# Nanobody designs against a bacterial toxin

The surface covered by the nanobody lay on a bacterial toxin, where a helix and the loop following it met several strands and both ends of the chain. It offered hydrophobic side chains alongside exposed backbone and polar groups. None of these nanobodies was made or assayed, and all structures and binding effects were computed.

Target sequence: MNIVFDELKNRKLKKERNVTFEMVIEKMAKGEILLDFEHPNKEKYPNQRIMVIELNGYPCCVPYIQTNDEIVLKTIFPDRRFKKLLKKGDKP

Starting nanobody: QVQLVESGGGLVQAGGSLRLSCAASGYTSRINSMGWFRQAPGKEREGVAAMLLIFDKPLYADSVKGRFTISRDKGKNTVYLQMDSLKPEDTATYYCAAGTGFSRFKNYDHWGQGTQVTVSS

Here is the predicted structure of the unmutated complex.
């Protein structure tokens, strides 16, 4: 299984928001995910899920799609609604 | 529809070793993590060790680091828990679990029936 993303989107995210998909992948590899849930609007975004992670000290949402062979990271955006989750990661 | 089958539990003296196995079958394409949890009588279920499958990355609870090792068979959805230097406080029912998330010990949706591990002094 591969994790993939749009390279042009990644460069834009780095320039405009100081975040990258590589930072997301590092958090995933450490198991440092605050929430992971299905997109509430399944009609518009079927099979899309959202990870919430802390990047640069702030909660960010990372929409993604998982198929049998790939995880496709779509974007990264900060979301103040999840500030209360900014704690140390999950207990071991 | 994922089925998890554990094996390897039993009775062992303190200081001894056991190896647990868990095989996943069925519709496993969405499984991103597999791991081991345990529950002793009167206690809450706690995570012990997990494998983030896409990264081949083991994660451990602090209480078992250095004593327990999680591993997997790369050609199969099977994980193993090697338990060394066992202590009476490791006595518990051990559950294999699998999930679609990437958190250490959260978002586990599929659970085995559990296998008893008893460590006598």

Numbering runs sequentially along each chain, without an antibody scheme, and toxin residues are marked "target". At the start, the nanobody's CDR1 loop hydrogen-bonded to target Gln66 and Asn68, CDR2 covered the helix and N-terminus, and CDR3 reached from target Tyr64 to Pro92. Each design was compared with the reference, the best sequence up to that point.

## Design 1

With asparagine in place of Lys57 and glycine in place of both Arg104 and Asn107, computed binding went down. The variant could not be placed reliably. Lys57 and Asn107 had made only marginal contacts, whereas Arg104 had lain against target Gly31, bonded backbone to backbone. Two glycines may have left CDR3 too flexible.

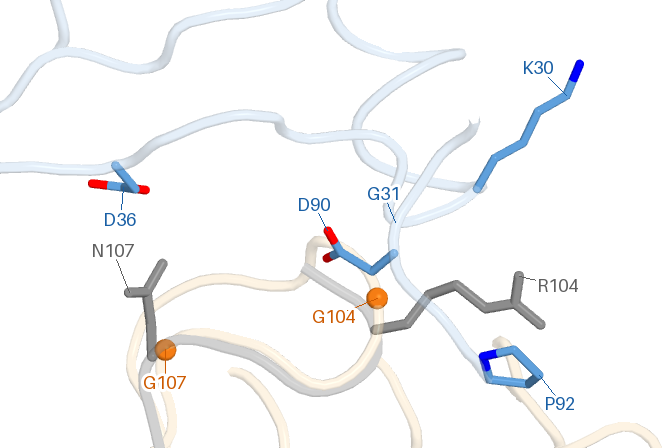
Glycines at 104 and 107 are overlaid on the earlier pose near target Gly31 and Asp36, with old side chains gray, new ones orange and target residues blue. Throughout, dashed lines are the polar contacts of just the one model drawn; the description keeps to bonds found in a majority of the models.

## Design 2

Isoleucine in place of Phe55, threonine in place of Ser103 and leucine in place of Arg104 reduced predicted binding. No dependable pose emerged. Phe55 in CDR2 had spanned target Ile3, Ile25, Met28 and Ala29, a hydrophobic patch that a smaller, branched side chain might cover less well.

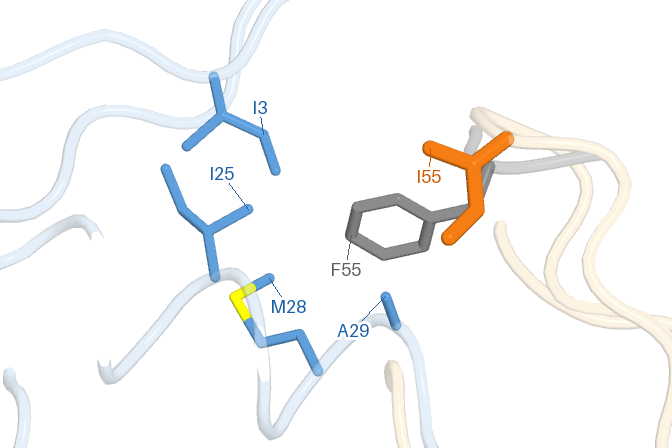
Isoleucine at 55 is overlaid on the earlier pose beside target Ile3, Ile25, Met28 and Ala29.

## Design 3

Valine in place of Ile54, tyrosine in place of Thr100 and arginine in place of Lys106 improved predicted binding. Lys106 had only grazed target Leu34, but arginine, with more hydrogen-bond donors, engaged the backbone of target Leu34 and Gly89. Tyr100 rested against target Arg49, which threonine had scarcely reached. Val54 kept target Met1 but lost Ile3. The CDR3 gains plausibly outweighed that loss, and all three edits entered the reference.

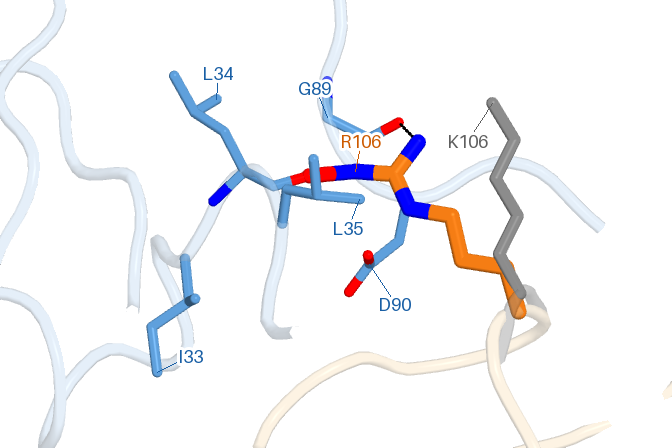
Arginine and the overlaid former lysine at 106 appear near target Leu34 and Gly89.

## Design 4

Computed binding fell sharply with glutamine in place of Phe55 and leucine in place of both Ser103 and Arg106. The model found no convincing pose. Glutamine put a polar group where phenylalanine had met the target helix, and leucine side chains could not reproduce the hydrogen bonds from Ser103 and Arg106 to the target backbone.

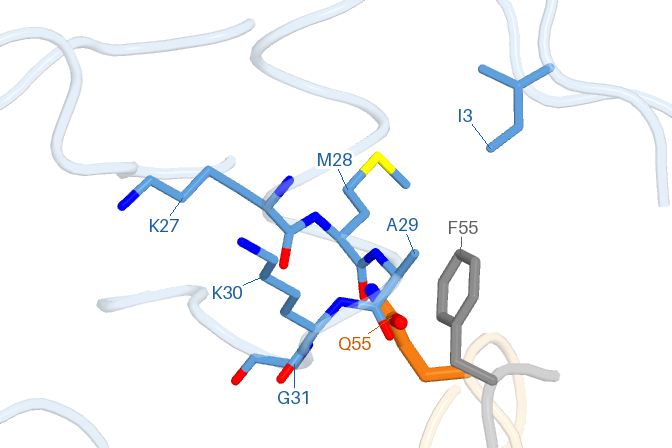
Glutamine at 55 is overlaid on the earlier pose near target Met28 and Ala29.

## Design 5

Histidine in place of Gly101, tyrosine in place of Phe102 and serine in place of Asn107 were predicted to diminish binding greatly. The placement became uncertain. Phe102 had sat among target Met28, Ile33, Met51, Tyr64 and Ile71, a largely nonpolar setting that may accommodate neither an added hydroxyl nor a bulky neighbor. Asn107 had bonded to the backbone of target Asp36.

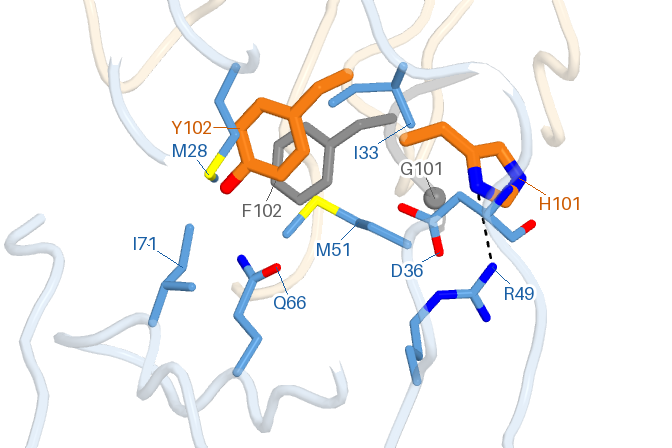
Histidine at 101 and tyrosine at 102 appear near target Met28, Ile33, Asp36 and Met51.

## Design 6

Glutamate in place of Leu59, methionine in place of Tyr100 and valine in place of Phe105 strongly reduced predicted binding. Without a trustworthy pose, only the old contacts offered clues. Leu59 had touched target Asp90, which could repel glutamate, and the two discarded rings had leaned on target Arg49 and Pro92.

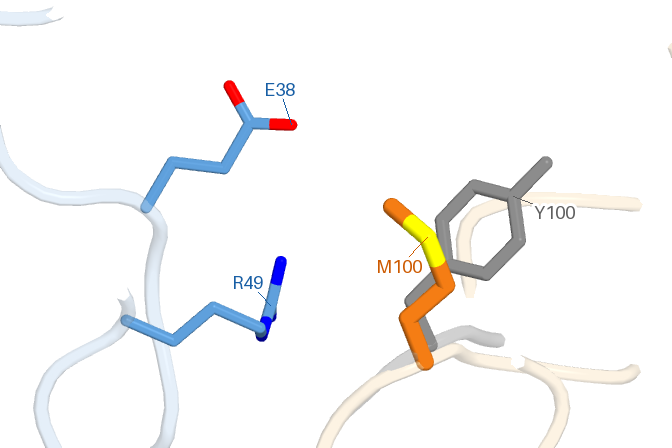
Methionine at 100 appears near target Glu38 and Arg49.

## Design 7

With serine in place of Tyr100, lysine in place of Phe102 and tyrosine in place of Phe105, computed binding went far down. No arrangement was well supported. Lysine would bring a charge into the hydrophobic site around target Met28 and Ile71, probably at a high cost, while serine offered little surface to target Arg49.

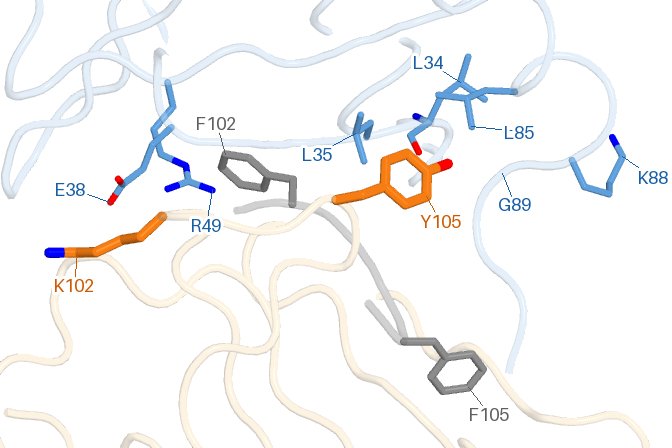
Lysine at 102 and tyrosine at 105 are overlaid on the earlier pose, with target Leu34, Leu35 and Arg49 drawn.

## Design 8

Predicted binding was reduced by tyrosine in place of Ser29 and isoleucine in place of Phe105. The nanobody shifted, and position 29 in CDR1 traded a hydrogen bond to target Asn68 for one from its backbone to target Gln66. Ile105 lost target Pro92, and Arg104 left target Gly31. New CDR2 contacts apparently did not compensate.

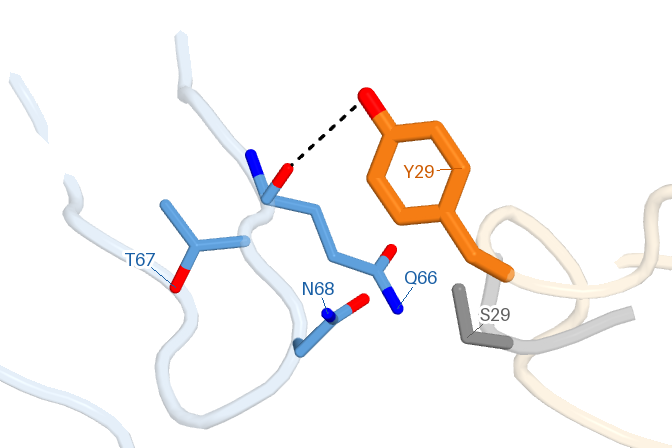
Tyrosine at 29 appears beside target Gln66, Thr67 and Asn68.

## Design 9

Arginine in place of Val54, tyrosine in place of Phe102 and leucine in place of Arg104 brought a large drop in computed binding. The pose was unresolved. Leucine could not maintain the salt bridge Arg104 had formed with target Asp90, and the other edits added polar groups where contacts had been hydrophobic, including that with target Met1.

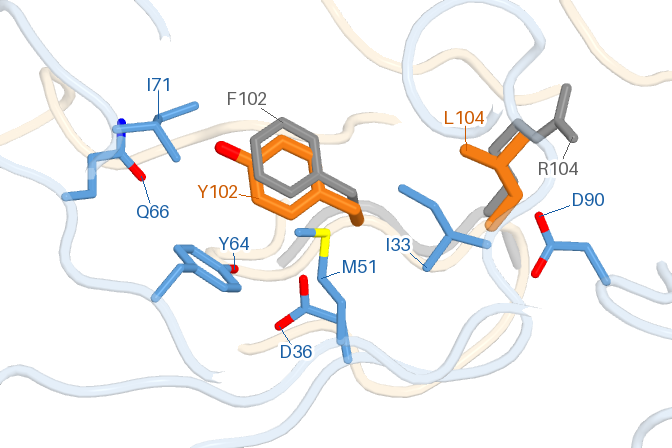
Tyrosine at 102 and leucine at 104 are overlaid on the earlier pose near target Met51, Tyr64 and Asp90.

## Design 10

Aspartate in place of Ser29 and proline in place of Tyr100 were predicted to diminish binding. Asp29 lost the bond to target Asn68, although Pro100 still met target Arg49. In the shifted pose, Phe102 gave up target Asp36 and Tyr64 and formed backbone bonds with target Glu32 and Ile33, seemingly a poorer arrangement.

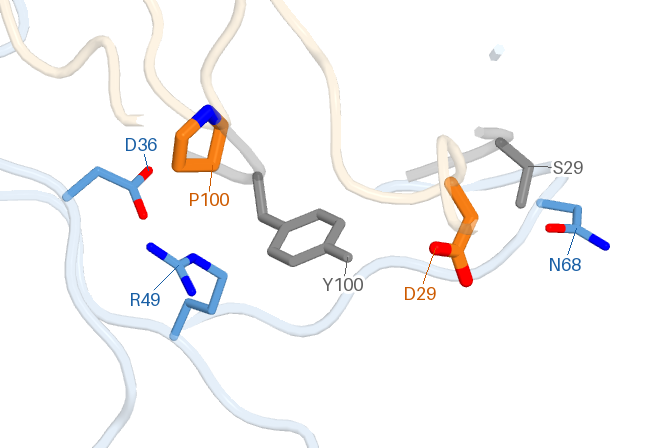
Aspartate at 29 and proline at 100 appear with target Asp36, Arg49 and Asn68.

## Design 11

Computed binding went down with tyrosine in place of Arg104 and glutamine in place of Phe105. Tyr104 took over the contact with target Pro92, while Gln105 found no lasting partner. The bonds from 104 to target Gly31 and Asp90 disappeared, as did those of the unedited Arg106, suggesting that these CDR3 residues supported one another.

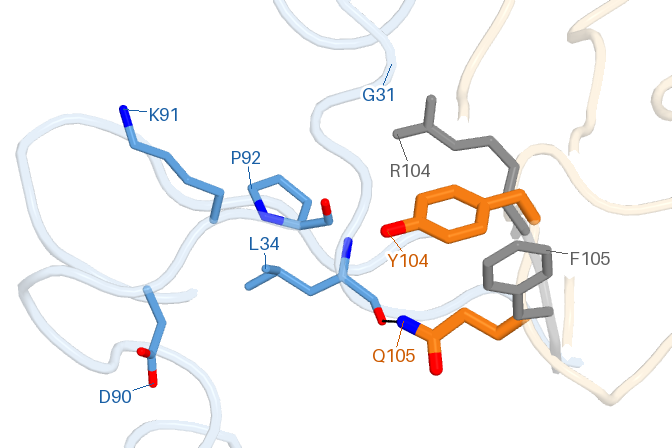
Tyrosine at 104 and glutamine at 105 appear near target Gly31, Asp90 and Pro92.

## Design 12

Arginine in place of Lys57, alanine in place of Pro58 and serine in place of Gly99 were predicted to boost binding. Lys57 had lain along target Ala29, Lys30 and Gly31, whereas arginine hydrogen-bonded to the backbone of target Ala29, near the helix end where carbonyls are often exposed. Arg30 also replaced Ser29 as the partner of target Asn68. Positions 58 and 99 made no persistent contact, so any contribution was probably indirect. This design became the reference.

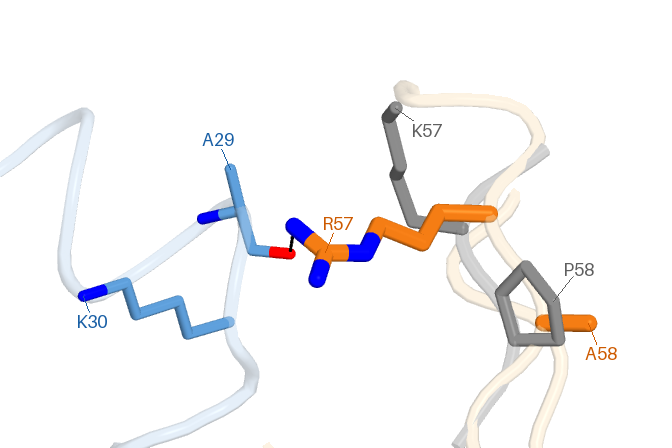
Arginine at 57 and alanine at 58 appear with the old binder overlaid, near target Ala29 and Lys30.

## Design 13

With isoleucine in place of Asn32 and asparagine in place of Ser103, predicted binding was much reduced. Isoleucine could not keep the hydrogen bond to target Gln66, and as the nanobody moved, Arg30 lost its hold on target residues 66 to 68. Asn103 exchanged contact with target Ile33 for a bond to the backbone of target Asp36, which apparently did not offset the CDR1 losses.

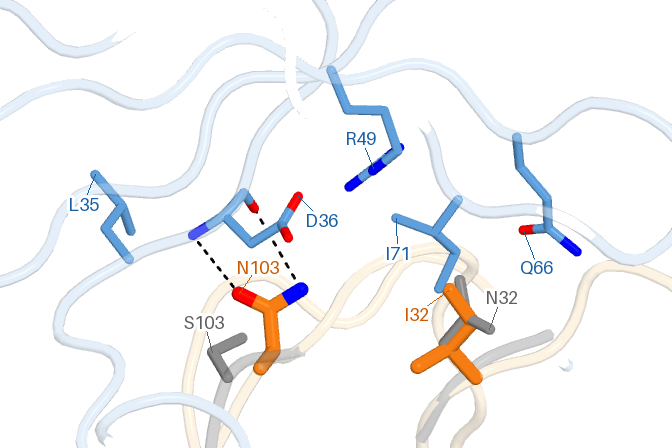
Isoleucine at 32 and asparagine at 103 appear with the old binder overlaid, near target Asp36, Gln66 and Ile71.

## Design 14

Glycine in place of Arg106 and proline in place of Asn107 sent computed binding steeply down. Arg106 had bonded to the backbone of target Leu34, Lys88 and Gly89, and Asn107 to that of target Leu34. Gly106 made no stable contact, and Pro107, lacking any hydrogen-bond donor, only brushed target Asp36.

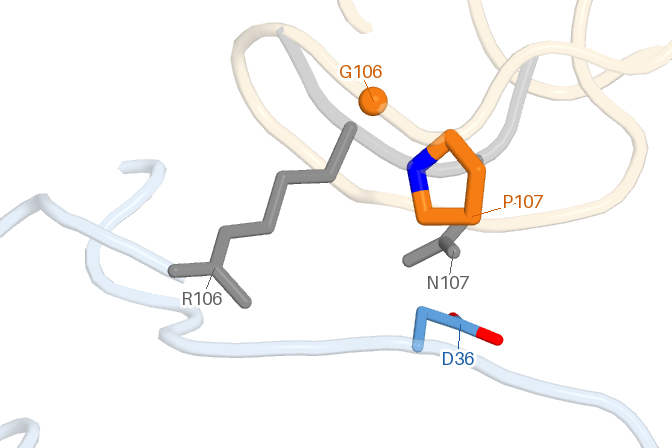
Glycine at 106 and proline at 107 appear with the old binder overlaid, near target Asp36.

## Design 15

Isoleucine in place of Val54, proline in place of Ser103 and glycine in place of Arg106 reduced predicted binding. The bonds from 106 vanished again, and Ile54 kept target Met1 but lost Ile71. Pro103 settled against target Asp36, while Phe102 and Arg104 formed new backbone bonds that may have cushioned the loss.

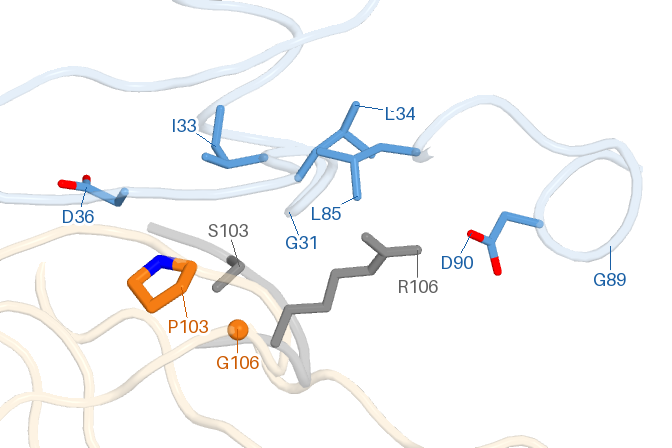
Proline at 103 and glycine at 106 appear near target Leu34, Asp36 and Gly89.

## Design 16

With alanine in place of Gly101 and proline in place of Phe102, computed binding went up. Ala101 fitted against target Ile33 and Asp36, where glycine had made little contact. Pro102 retained target Met28 and gained Ile33, giving up Tyr64 and Ile71. Both edits restrict backbone motion, so a stiffer, still nonpolar CDR3 may have compensated for the missing aromatic ring. The pair was carried into the reference.

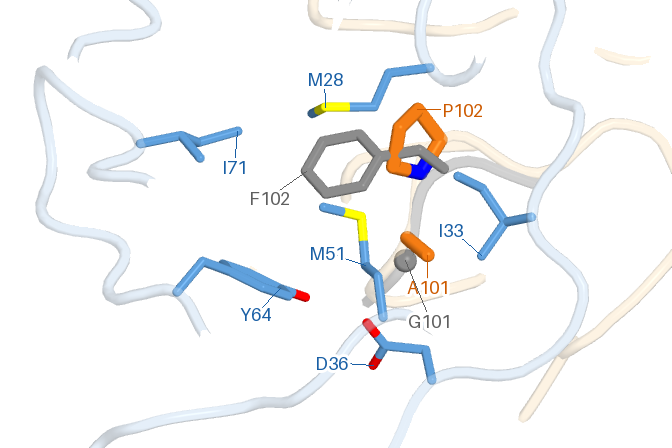
Alanine at 101 and proline at 102 appear near target Met28, Ile33 and Asp36.

## Design 17

Predicted binding was sharply reduced by threonine in place of Ser33, phenylalanine in place of Pro102 and glycine in place of Arg106. Phe102 regained target Ile71, but both it and Ala101 lost target Ile33. Gly106 surrendered the bonds to the backbone of target Leu85 and Gly89, a likely part of the cost. Nanobody position 33 had no regular partner before or after.

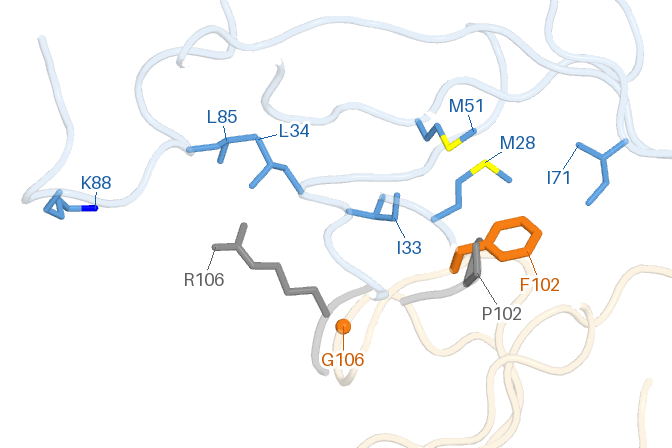
Phenylalanine at 102 and glycine at 106 appear near target Met28, Ile33, Ile71 and Leu85.

## Design 18

Phenylalanine in place of Val54, valine in place of Arg104 and leucine in place of Phe105 were predicted to diminish binding substantially. Phe54 kept valine's contacts and added target Asn2. However, Val104 lost target Gly31 and the Asp90 salt bridge, Leu105 lost target Asp90, and Arg106 released target Gly89. The CDR3 losses probably dominated.

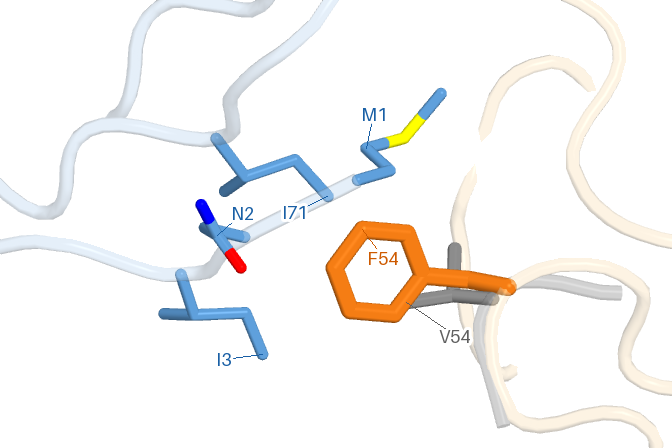
Phenylalanine at 54 appears beside target Met1, Asn2, Ile3 and Ile71.

## Design 19

Computed binding dropped heavily with phenylalanine in place of Leu52, leucine in place of Arg57 and glutamine in place of Tyr100. No credible pose remained. A larger ring may have crowded target Gly31, leucine could not supply the bond to target Ala29, and glutamine removed the aromatic face beside target Arg49.

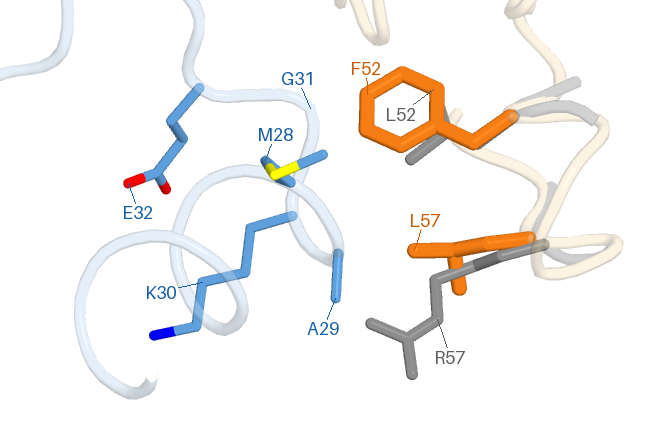
Phenylalanine at 52 and leucine at 57 are overlaid on the earlier pose near target Ala29 and Gly31.

## The final nanobody and its interface

Design 16 was the best overall, with a confidently modelled interface and predicted binding far above that of the starting nanobody. It combined the edits of designs 3, 12 and 16.

Final nanobody: QVQLVESGGGLVQAGGSLRLSCAASGYTSRINSMGWFRQAPGKEREGVAAMLLVFDRALYADSVKGRFTISRDKGKNTVYLQMDSLKPEDTATYYCAASYAPSRFRNYDHWGQGTQVTVSS

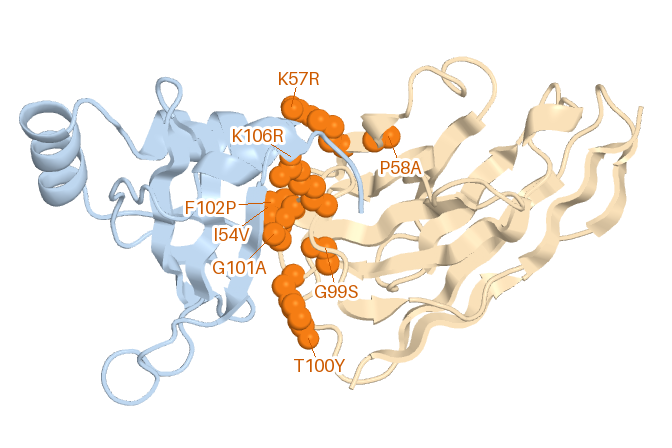
The final complex shows the target in pale blue, the binder in pale orange and side chains that differ from the start as orange spheres.

Because edits always came in groups, preferences at single positions remained inferences. The predictions favored hydrogen-bond donors facing exposed target backbone: Arg57 at target Ala29, Arg106 at target Leu85 and Gly89, and Asn107 at target Ile33. They also favored Arg104 bridging target Gly31 and Asp90, and polar Arg30 and Asn32 at target Gln66. In the framework, Glu44 paired with target Lys91, and Phe37 and Trp111 met target Pro92, though none was edited.

Nonpolar side chains were preferred over the hydrophobic patch: Val54 and Phe55 near the target's N-terminus and helix, and the compact Ala101 and Pro102 at target Ile33. Aromatic rings were favored at 100, against target Arg49, and at 105, where phenylalanine lay against the target's tail. The predictions argued against adding charge or polarity at 54, 55 or 102, and every design that replaced Arg104, Phe105 or Arg106 had lower computed binding.